# A helical minibinder for an HTH MarR-type domain-containing protein

The surface covered by this binder is assembled from several helices of its target, an HTH MarR-type domain-containing protein from Candidatus Pelagibacteraceae. Leucine, isoleucine and aromatic side chains make up much of it, interspersed with charged residues and bordered by loops.

Target sequence: MSILLKSHASQKLKSKSNISEEFLPDKKKIDIKTFSSKVLTDLYKFSLSKNKLIRFFFSSRLHLILILEIVNAKNNENSFEYLCEKIDKQLGKRTTIQKILNDAIKIGLISKVPSKKDKRIKYFSATNEFTDAIETWILQKN

Starting binder, 80 residues: DFVDILELMSEVAHANNPEGAVSVLREAMTKGKINKEDLKKILKVLLIIYFFGDESDDEREKVEKMIIDLLEEYEELEEQ

Predicted structure:
């Protein structure tokens, strides 16, 4: 439970719109500010999700990148060394990457699996529990 | 045919700056590879990256404006 929300919350936004007054610009305008505020509000509510795997996934940019690389791997070639080479060094040091991956294993988000051709090589793979969770998040509407 | 939303999320998350992330999304939009609901989900990822960072209020406002501009572009494409 380490989703940290920096508060820059909540702005002001109240100015709802409707129209009824002017024909010259004449078209009903899209209320983009209301949409942007809904996106921000949804993000704030989302970071309080009760699903611990989803909260862990969204804990930081480094968490997001590491886990997306694992989920998107077609051939399960995302070993620890591959992930360390793929990640910008300024985003995370090798020891930080190792800790995130170990924590993800501990909570059941990913697991290590041996390569089919060389059991000495281990890849990371998303668990069914996380795959189901992220699919639910993708299909969720607001 | 749409590219998997998770792959597009990864490209956005790997971008070095918000301008690069928006460029990725604009290309997917103009090629018809993303619908509006999926675009909104990826825009949440972009906001997460900059909402949880140590960025200034000015940087957050810049990202918000880029998101608004991108959504306006999407609406115009749909009207064509």
């Amino acid at each position: 439970m380490s989703i940290l929300l920096k508060s820059h919350a909540s702005q002001k936004l109240k100015s709802k719109s409707n129209i009824s007054e002017e024909f010259l610009p004449d078209k009903k305008k899209i209320d983009i500010k209301t949409f942007s505020s809904k996106v921000l509000t949804d993000l704030y509510k989302f970071s309080l999700s009760k699903n611990k795997l989803i909260r862990f996934f969204f804990s930081s940019r480094l968490h997001l990148i590491l886990i997306l690389e694992i989920v998107n791997a077609k051939n399960n070639e995302n070993s620890f060394e591959y992930l360390c080479e793929k990640i910008d060094k300024q985003l995370g040091k090798r020891t930080t990457i190792q800790k995130i991956l170990n924590d993800a294993i501990k909570i059941g988000l990913i697991s290590k699996v041996p390569s089919k051709k060389d059991k000495r090589i281990k890849y990371f793979s998303a668990t069914n529990e996380f795959t189901d969770a992220i699919e639910t998040w993708i299909l969720q509407k607001n | 045919d749409f590219v998997d939303i998770l792959e597009l999320m990864s490209e956005v998350a790997h971008a070095n700056n918000p301008e690069g992330a928006v460029s990725v999304l604009r290309e997917a939009m103009t090629k018809g590879k993303i619908n509006k609901e999926d675009l909104k989900k990826i825009l949440k990822v972009l906001l997460i990256i900059y909402f949880f960072g140590d960025e200034s209020d000015d940087e957050r406002e810049k990202v918000e404006k880029m998101i608004i501009d991108l959504l306006e572009e999407y609406e115009e494409l749909e009207e064509q």

All structures and effects described here came from computation, and none from experiment.

In the starting model, binder helix 1 lay against target R61, L68, E69, W137 and I138. Helix 3 reached target V39, L43, F58 and W137, while helix 4 covered target I30, I32, F35 and S36.

## 1. K44L

Binder K44, in helix 3, only grazed target V39, D42, L43 and N142. With leucine there, predicted binding was about the same, and the replacement was not kept. L44 rested against target L43 and F46, but the binder shifted and its M9 left target F57, so gains and losses may have cancelled.

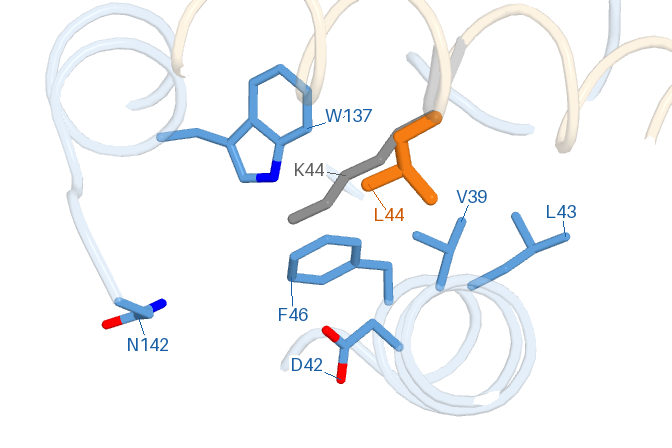
K44L, with the old side chain in gray, the new one in orange, and target residues including D42, L43 and F46 in blue. The close-ups each come from a single predicted structure, whose polar contacts are dashed; the text goes by what most predictions agree on, which may be fewer bonds.

## 2. K41H

Binder K41, also in helix 3, lay against target W137 and I138. Histidine left computed binding essentially unchanged, so the starting design stood. H41 preserved both contacts and added a hydrogen bond to the backbone of target I138, apparently an even exchange for lysine in this pose.

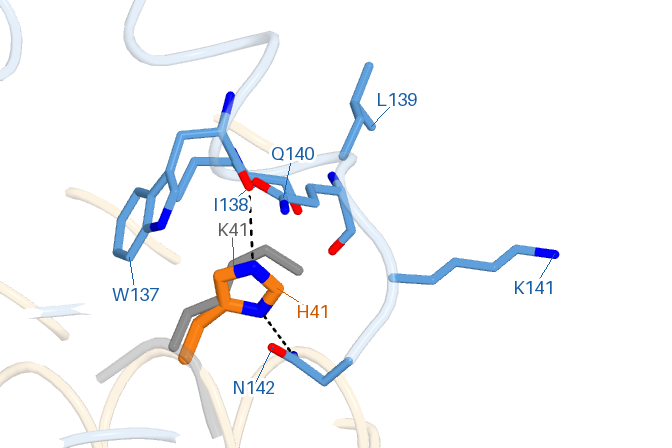
K41H beside target residues W137 through N142.

## 3. E64D

In helix 4, binder E64 had only marginal contact with target L40. Shortening it to aspartate brought neither a predicted gain nor a loss, and glutamate stayed. D64 merely brushed target S36, suggesting that neither acid contributed much.

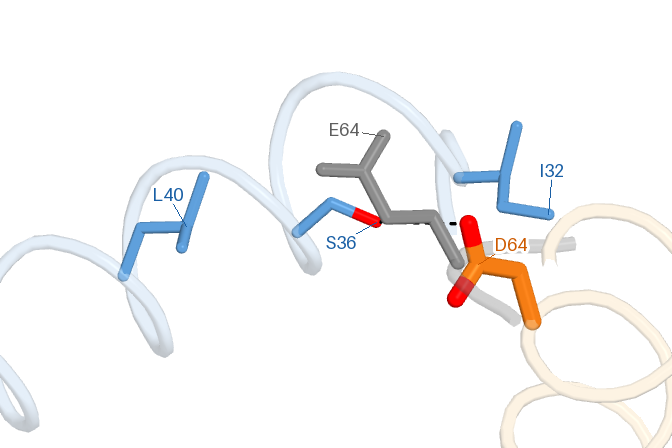
E64D with target I32, S36 and L40.

## 4. S10L/E64W/I68H/E75N

Binder S10, in helix 1, grazed target L68, E69 and N72. In helix 4, E64 brushed target L40, I68 met target I32 and S36, and E75 lay against target I30. The variant was a far better predicted binder and became the best design so far.

In a shifted pose, L10 fitted against target I65, L68, E69 and N72, and W64 covered target S36 and V39. N75 touched target K29 and hydrogen-bonded to the backbone of I30, while H68 kept only slight contact with target I32. Binder K36 also gained hydrogen bonds to the target backbone at K27 and K29. Greater nonpolar burial and a better-anchored loop probably helped, although no single replacement can be credited.

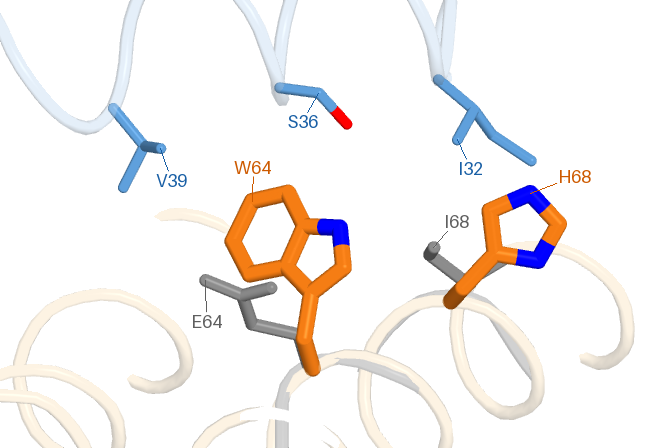
E64W and I68H near target I32, S36 and V39, with the old binder laid onto the new pose.

## 5. K36W/L71M/N75D/E78Q

All four positions engaged the target stretch from K27 to F35. Binder K36 and N75 hydrogen-bonded to its backbone, L71 lay against target I30, I32 and F35, and E78 touched target K28. Computed binding went down sharply, and the variant was discarded.

The binder moved, leaving W36 against target L4, D75 grazing target L5, and M71 and Q78 without steady partners. Losing the hold on this stretch was the likely cause, though the share of each replacement is unknown.

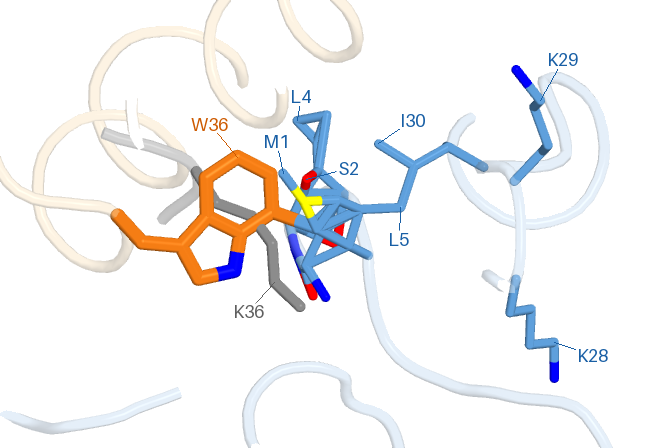
K36W with target L4, L5, K28, K29 and I30.

## 6. K41H

In the best design so far, binder K41 touched target W137 and I138 and now also hydrogen-bonded to the backbones of I138 and Q140. Histidine gave a predicted loss, and lysine was retained.

H41 kept the bond to target I138 but not to Q140. A flexible lysine can probably bridge backbone carbonyls more easily than a short, rigid ring. The starting design lacked that bridge, which may explain why the same replacement was neutral in variant 2.

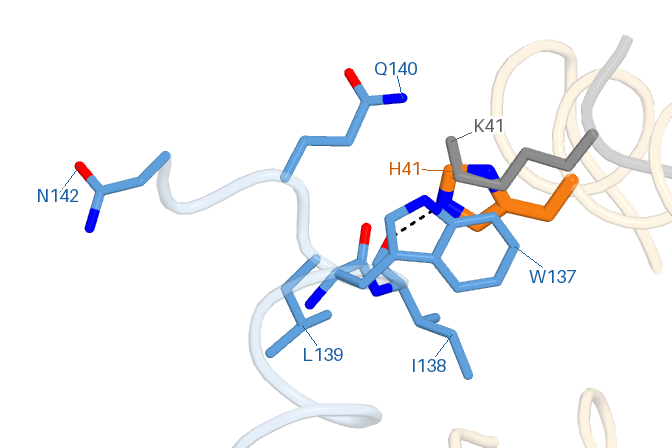
K41H with target W137, I138 and Q140.

## 7. F52E

Binder F52, in helix 3, rested on target L43. Glutamate made a far poorer predicted binder and was not adopted. The variant could not be placed reliably on the target, so its contacts are unknown. One plausible cause is the cost of drawing a carboxylate out of water beside a leucine.

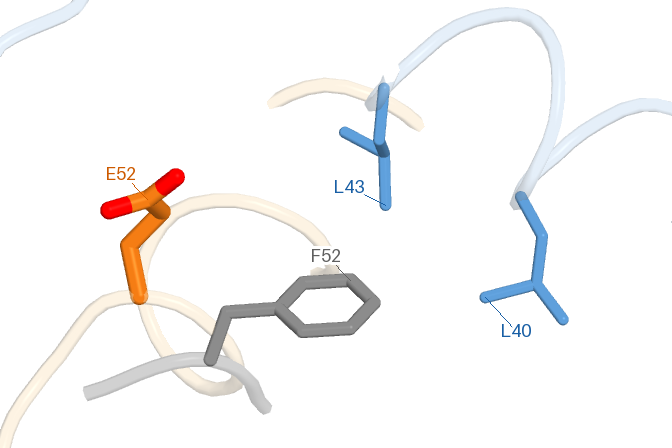
F52E near target L40 and L43, with the variant laid onto the earlier design's pose.

## 8. V3L/I5Y/L47D/F52Y

In binder helix 1, V3 grazed target N72 and I5 met target I138; in helix 3, L47 and F52 lay against target V39 and L43, respectively. The predicted loss was large, and the replacements were dropped.

No dependable model of the complex emerged. Aspartate facing a valine is a reasonable suspect, but either tyrosine could also have fitted poorly.

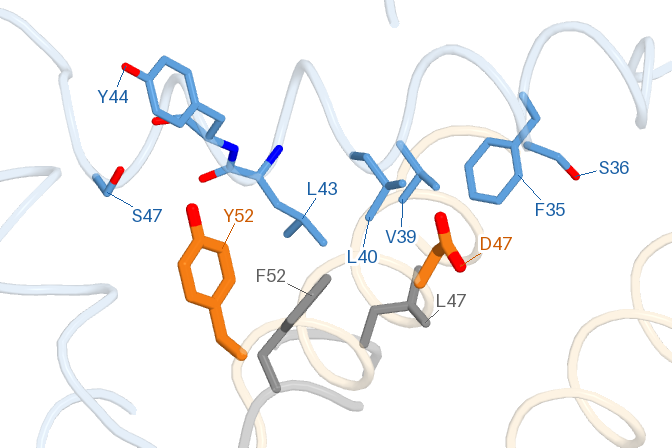
F52Y and L47D near target V39, L40 and L43, with the variant laid onto the earlier design's pose.

## 9. F2V/E7R/K41A/W64I

Binder F2 touched target I134, E135 and I138, and E7 skimmed target N72 and K74. Binder K41 bridged the target backbone at I138 and Q140, while W64 covered target S36 and V39. Computed binding went down, leaving variant 4 as the best design so far.

The pose shifted, with V2 against target E135 and L139, R7 grazing target N72, and I64 on target F35 and S36. A41 reached only target W137. Its missing hydrogen bonds offer an explanation consistent with variant 6, although the other replacements may have contributed.

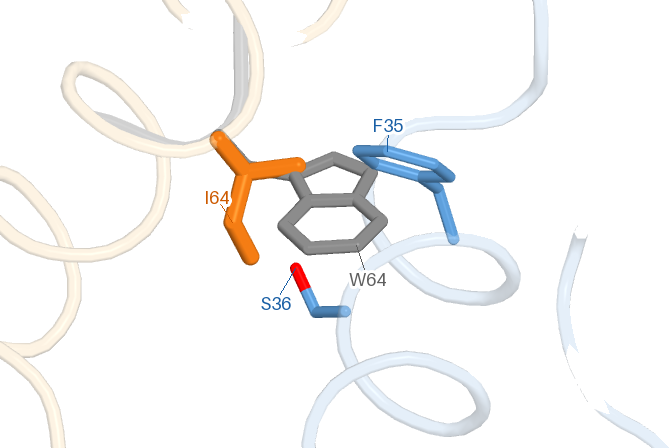
W64I beside target F35 and S36, with the old binder laid onto the new pose.

## 10. Q80F

Q80, the binder's C-terminal residue, made no lasting contact with the target. Predicted binding held level with phenylalanine, which was not kept. F80 found no steady partner either, so the added nonpolar surface presumably went unused.

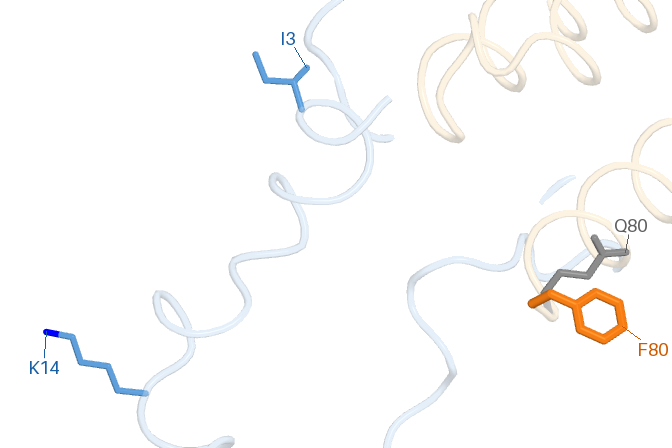
Q80F with target I3 and K14.

## 11. F2V/K44L

Binder F2 lay against target I134, E135 and I138. Binder K44 by now touched target F46, formed a salt bridge with D42 and hydrogen-bonded to N142. The double replacement was a better predicted binder and was carried forward.

V2 met target E135, I138 and L139, and L44 settled among target V39, D42, L43, F46 and W137. These largely nonpolar surroundings may suit leucine well enough to repay the lost salt bridge. However, K44L alone had been neutral in the starting design and F2V was never tried alone, so the gain belongs to the pair.

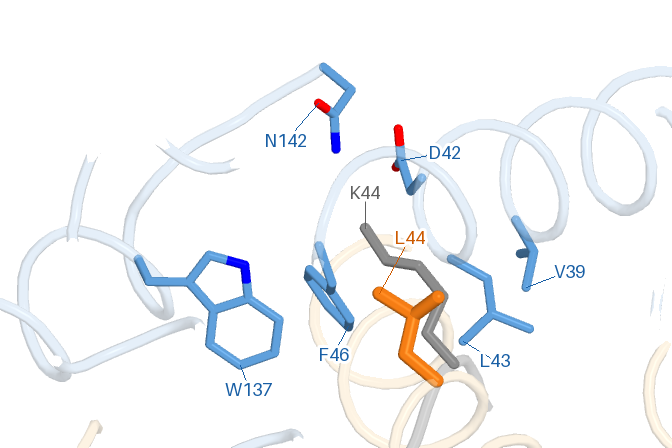
K44L among target V39, D42, L43, F46 and W137.

## 12. L43F/I48E

In helix 3, binder L43 touched target F35, and binder I48 sat among target L43, F46, F58 and L64. The result was a predicted loss, and neither replacement was retained.

Binder F43 still met target F35. E48 kept target F58 and L64, and gained a hydrogen bond to target H8 and a salt bridge with K12, but lost target L43 and F46. The new polar bonds probably did not repay placing a charge in a hydrophobic patch, though an effect of F43 cannot be excluded.

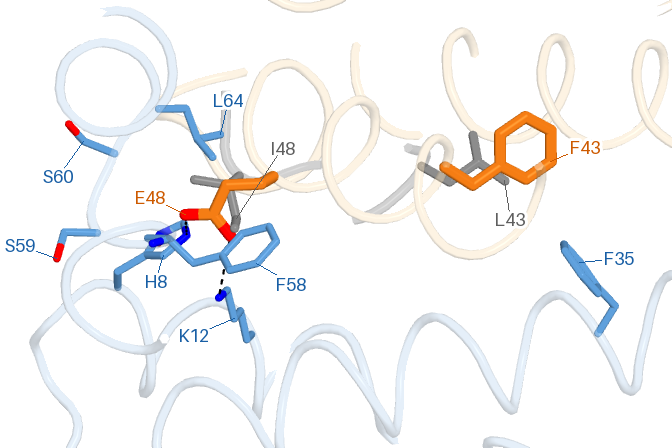
I48E and L43F with target H8, K12, F35, F58 and L64.

## 13. K40F

Binder K40, in helix 3, touched target F35 and paired with D42, but also lay near the like charge of target K38. Phenylalanine made no appreciable difference to computed binding and was not kept.

F40 spread over target F35, K38, V39, D42 and N142. Broader contact and relief of repulsion may have just offset the lost salt bridge.

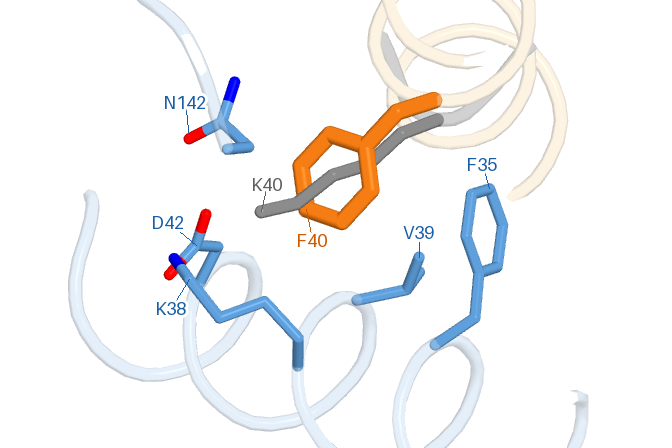
K40F beside target F35, K38 and D42.

## 14. K40Y

The same binder lysine, on target F35 and between the charges of K38 and D42, was next replaced by tyrosine. The variant was a comparable predicted binder, so K40 remained.

Y40 reached the same residues as phenylalanine and added a hydrogen bond to target D42. Both rings cost binder L44 its contact with D42, and both seem to have traded interactions without net benefit.

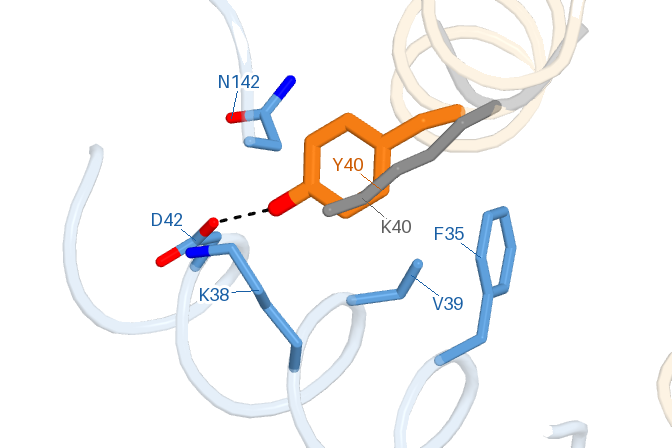
K40Y beside target F35, K38, D42 and N142.

## 15. H14K

Binder H14, at the end of helix 1, hydrogen-bonded to target E69. With lysine, computed binding went up, and this became the best design so far.

K14 formed a salt bridge with target E69, lay along I65 and made a backbone hydrogen bond to target R61. Binder M9 gained target F57 and F58, although binder L44 lost target V39 and D42. Lysine probably suited the site because its aliphatic stem could cover the isoleucine while its charged tip reached the acid.

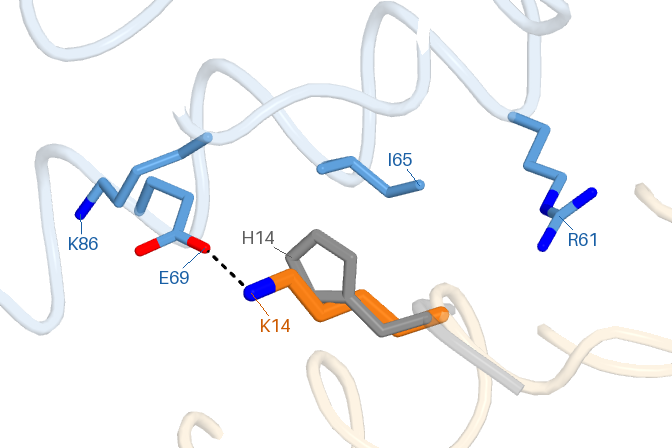
H14K with target R61, I65, E69 and K86.

## 16. E37N

Binder E37, in helix 3, touched target K141 and hydrogen-bonded to the backbone of N142. Predicted binding stayed much the same with asparagine, which was not adopted.

N37 kept target K141 and bonded instead to the backbones of I138 and Q140, while binder M9 lost target F57 and F58. The target's C-terminal tail apparently accommodated either polar side chain.

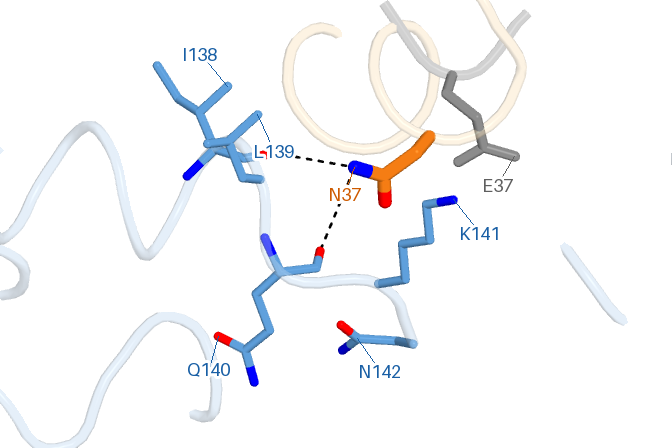
E37N alongside target residues I138 through N142.

## 17. N75W

Binder N75 lay against target K29 and I30 and hydrogen-bonded to the backbone of I30. The tryptophan variant was a poorer predicted binder and was set aside.

W75 met target F35 in a shifted pose. The bond to I30 disappeared, as did those from binder K36 to target K29 and from binder K14 to target R61. The bulky ring probably could not reproduce the small amide's fit against the loop.

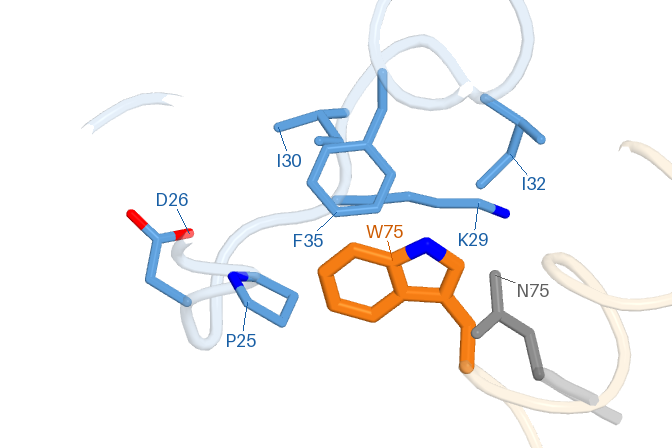
N75W with target K29, I30, I32 and F35.

## 18. N16Y/K41W/F52S/W64Y

Binder N16, in a loop, grazed target R61, and K41 bridged the target backbone at I138 and Q140. Binder F52 no longer had a steady partner, and W64 rested on target S36. Computed binding went down steeply, and the variant was rejected.

Y16 only skimmed target R61 and Q90, Y64 brushed target L40, and S52 made no lasting contact. W41 stayed against target W137 and I138 but lost the bond to Q140, as histidine had. That loss and the reduced contact at position 64 may have contributed, but the contacts do not fully explain so large a drop.

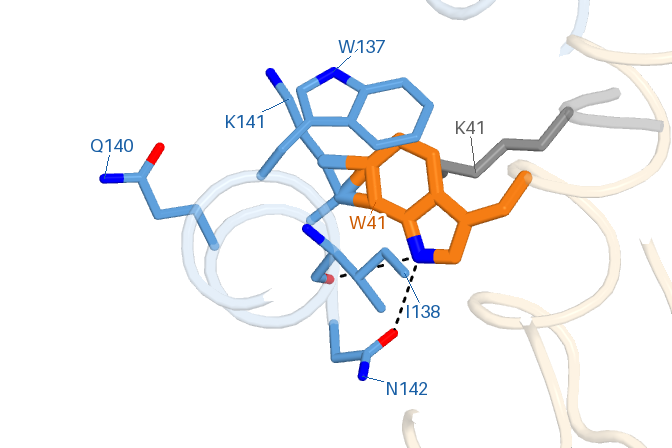
K41W with target W137, I138 and Q140.

## The final design and what the target favors

The best design overall was variant 15, a far better predicted binder than the start. It carried F2V/S10L/H14K/K44L/E64W/I68H/E75N, accumulated from variants 4, 11 and 15.

Final sequence: DVVDILELMLEVAKANNPEGAVSVLREAMTKGKINKEDLKKILLVLLIIYFFGDESDDEREKVWKMIHDLLEEYNELEEQ

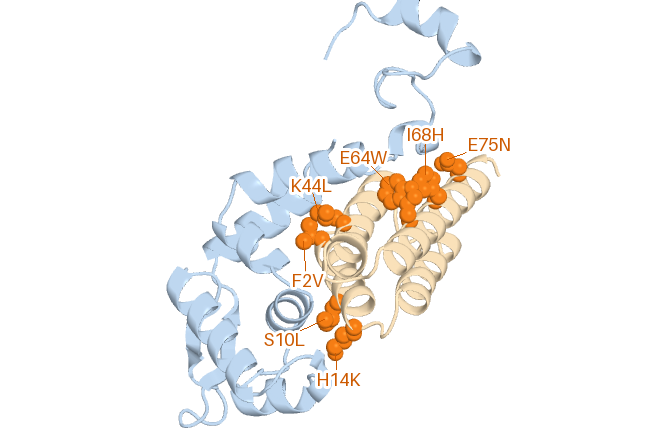
The final complex, with the target in pale blue, the binder in pale orange and side chains that differ from the start as orange spheres.

The predictions favor a nonpolar center. In helix 1, binder V2, I5, L6, M9 and L10 covered the target surface around F57, I65, L68, W137 and I138. In helix 3, binder L44, I48 and I49 met target W137, F58 and L64. In helix 4, binder L71 covered target I30, I32 and F35, and W64 lay on target S36. Support for these choices comes mostly from modelled contacts and combined replacements.

Around that center, the predictions favor polar side chains of the proper reach: lysine at binder position 14 for target E69, lysine at 41 for the target backbone at I138 and Q140, and asparagine at 75, accompanied by lysine at 36, for the target backbone at K29 and I30.

They disfavor rings at binder positions 41 and 75 once those bonds are in place, and an acid at 52 or, less certainly, at 47 or 48. The replacements tried at 37, 40 and 80 were neutral, even where they added contacts.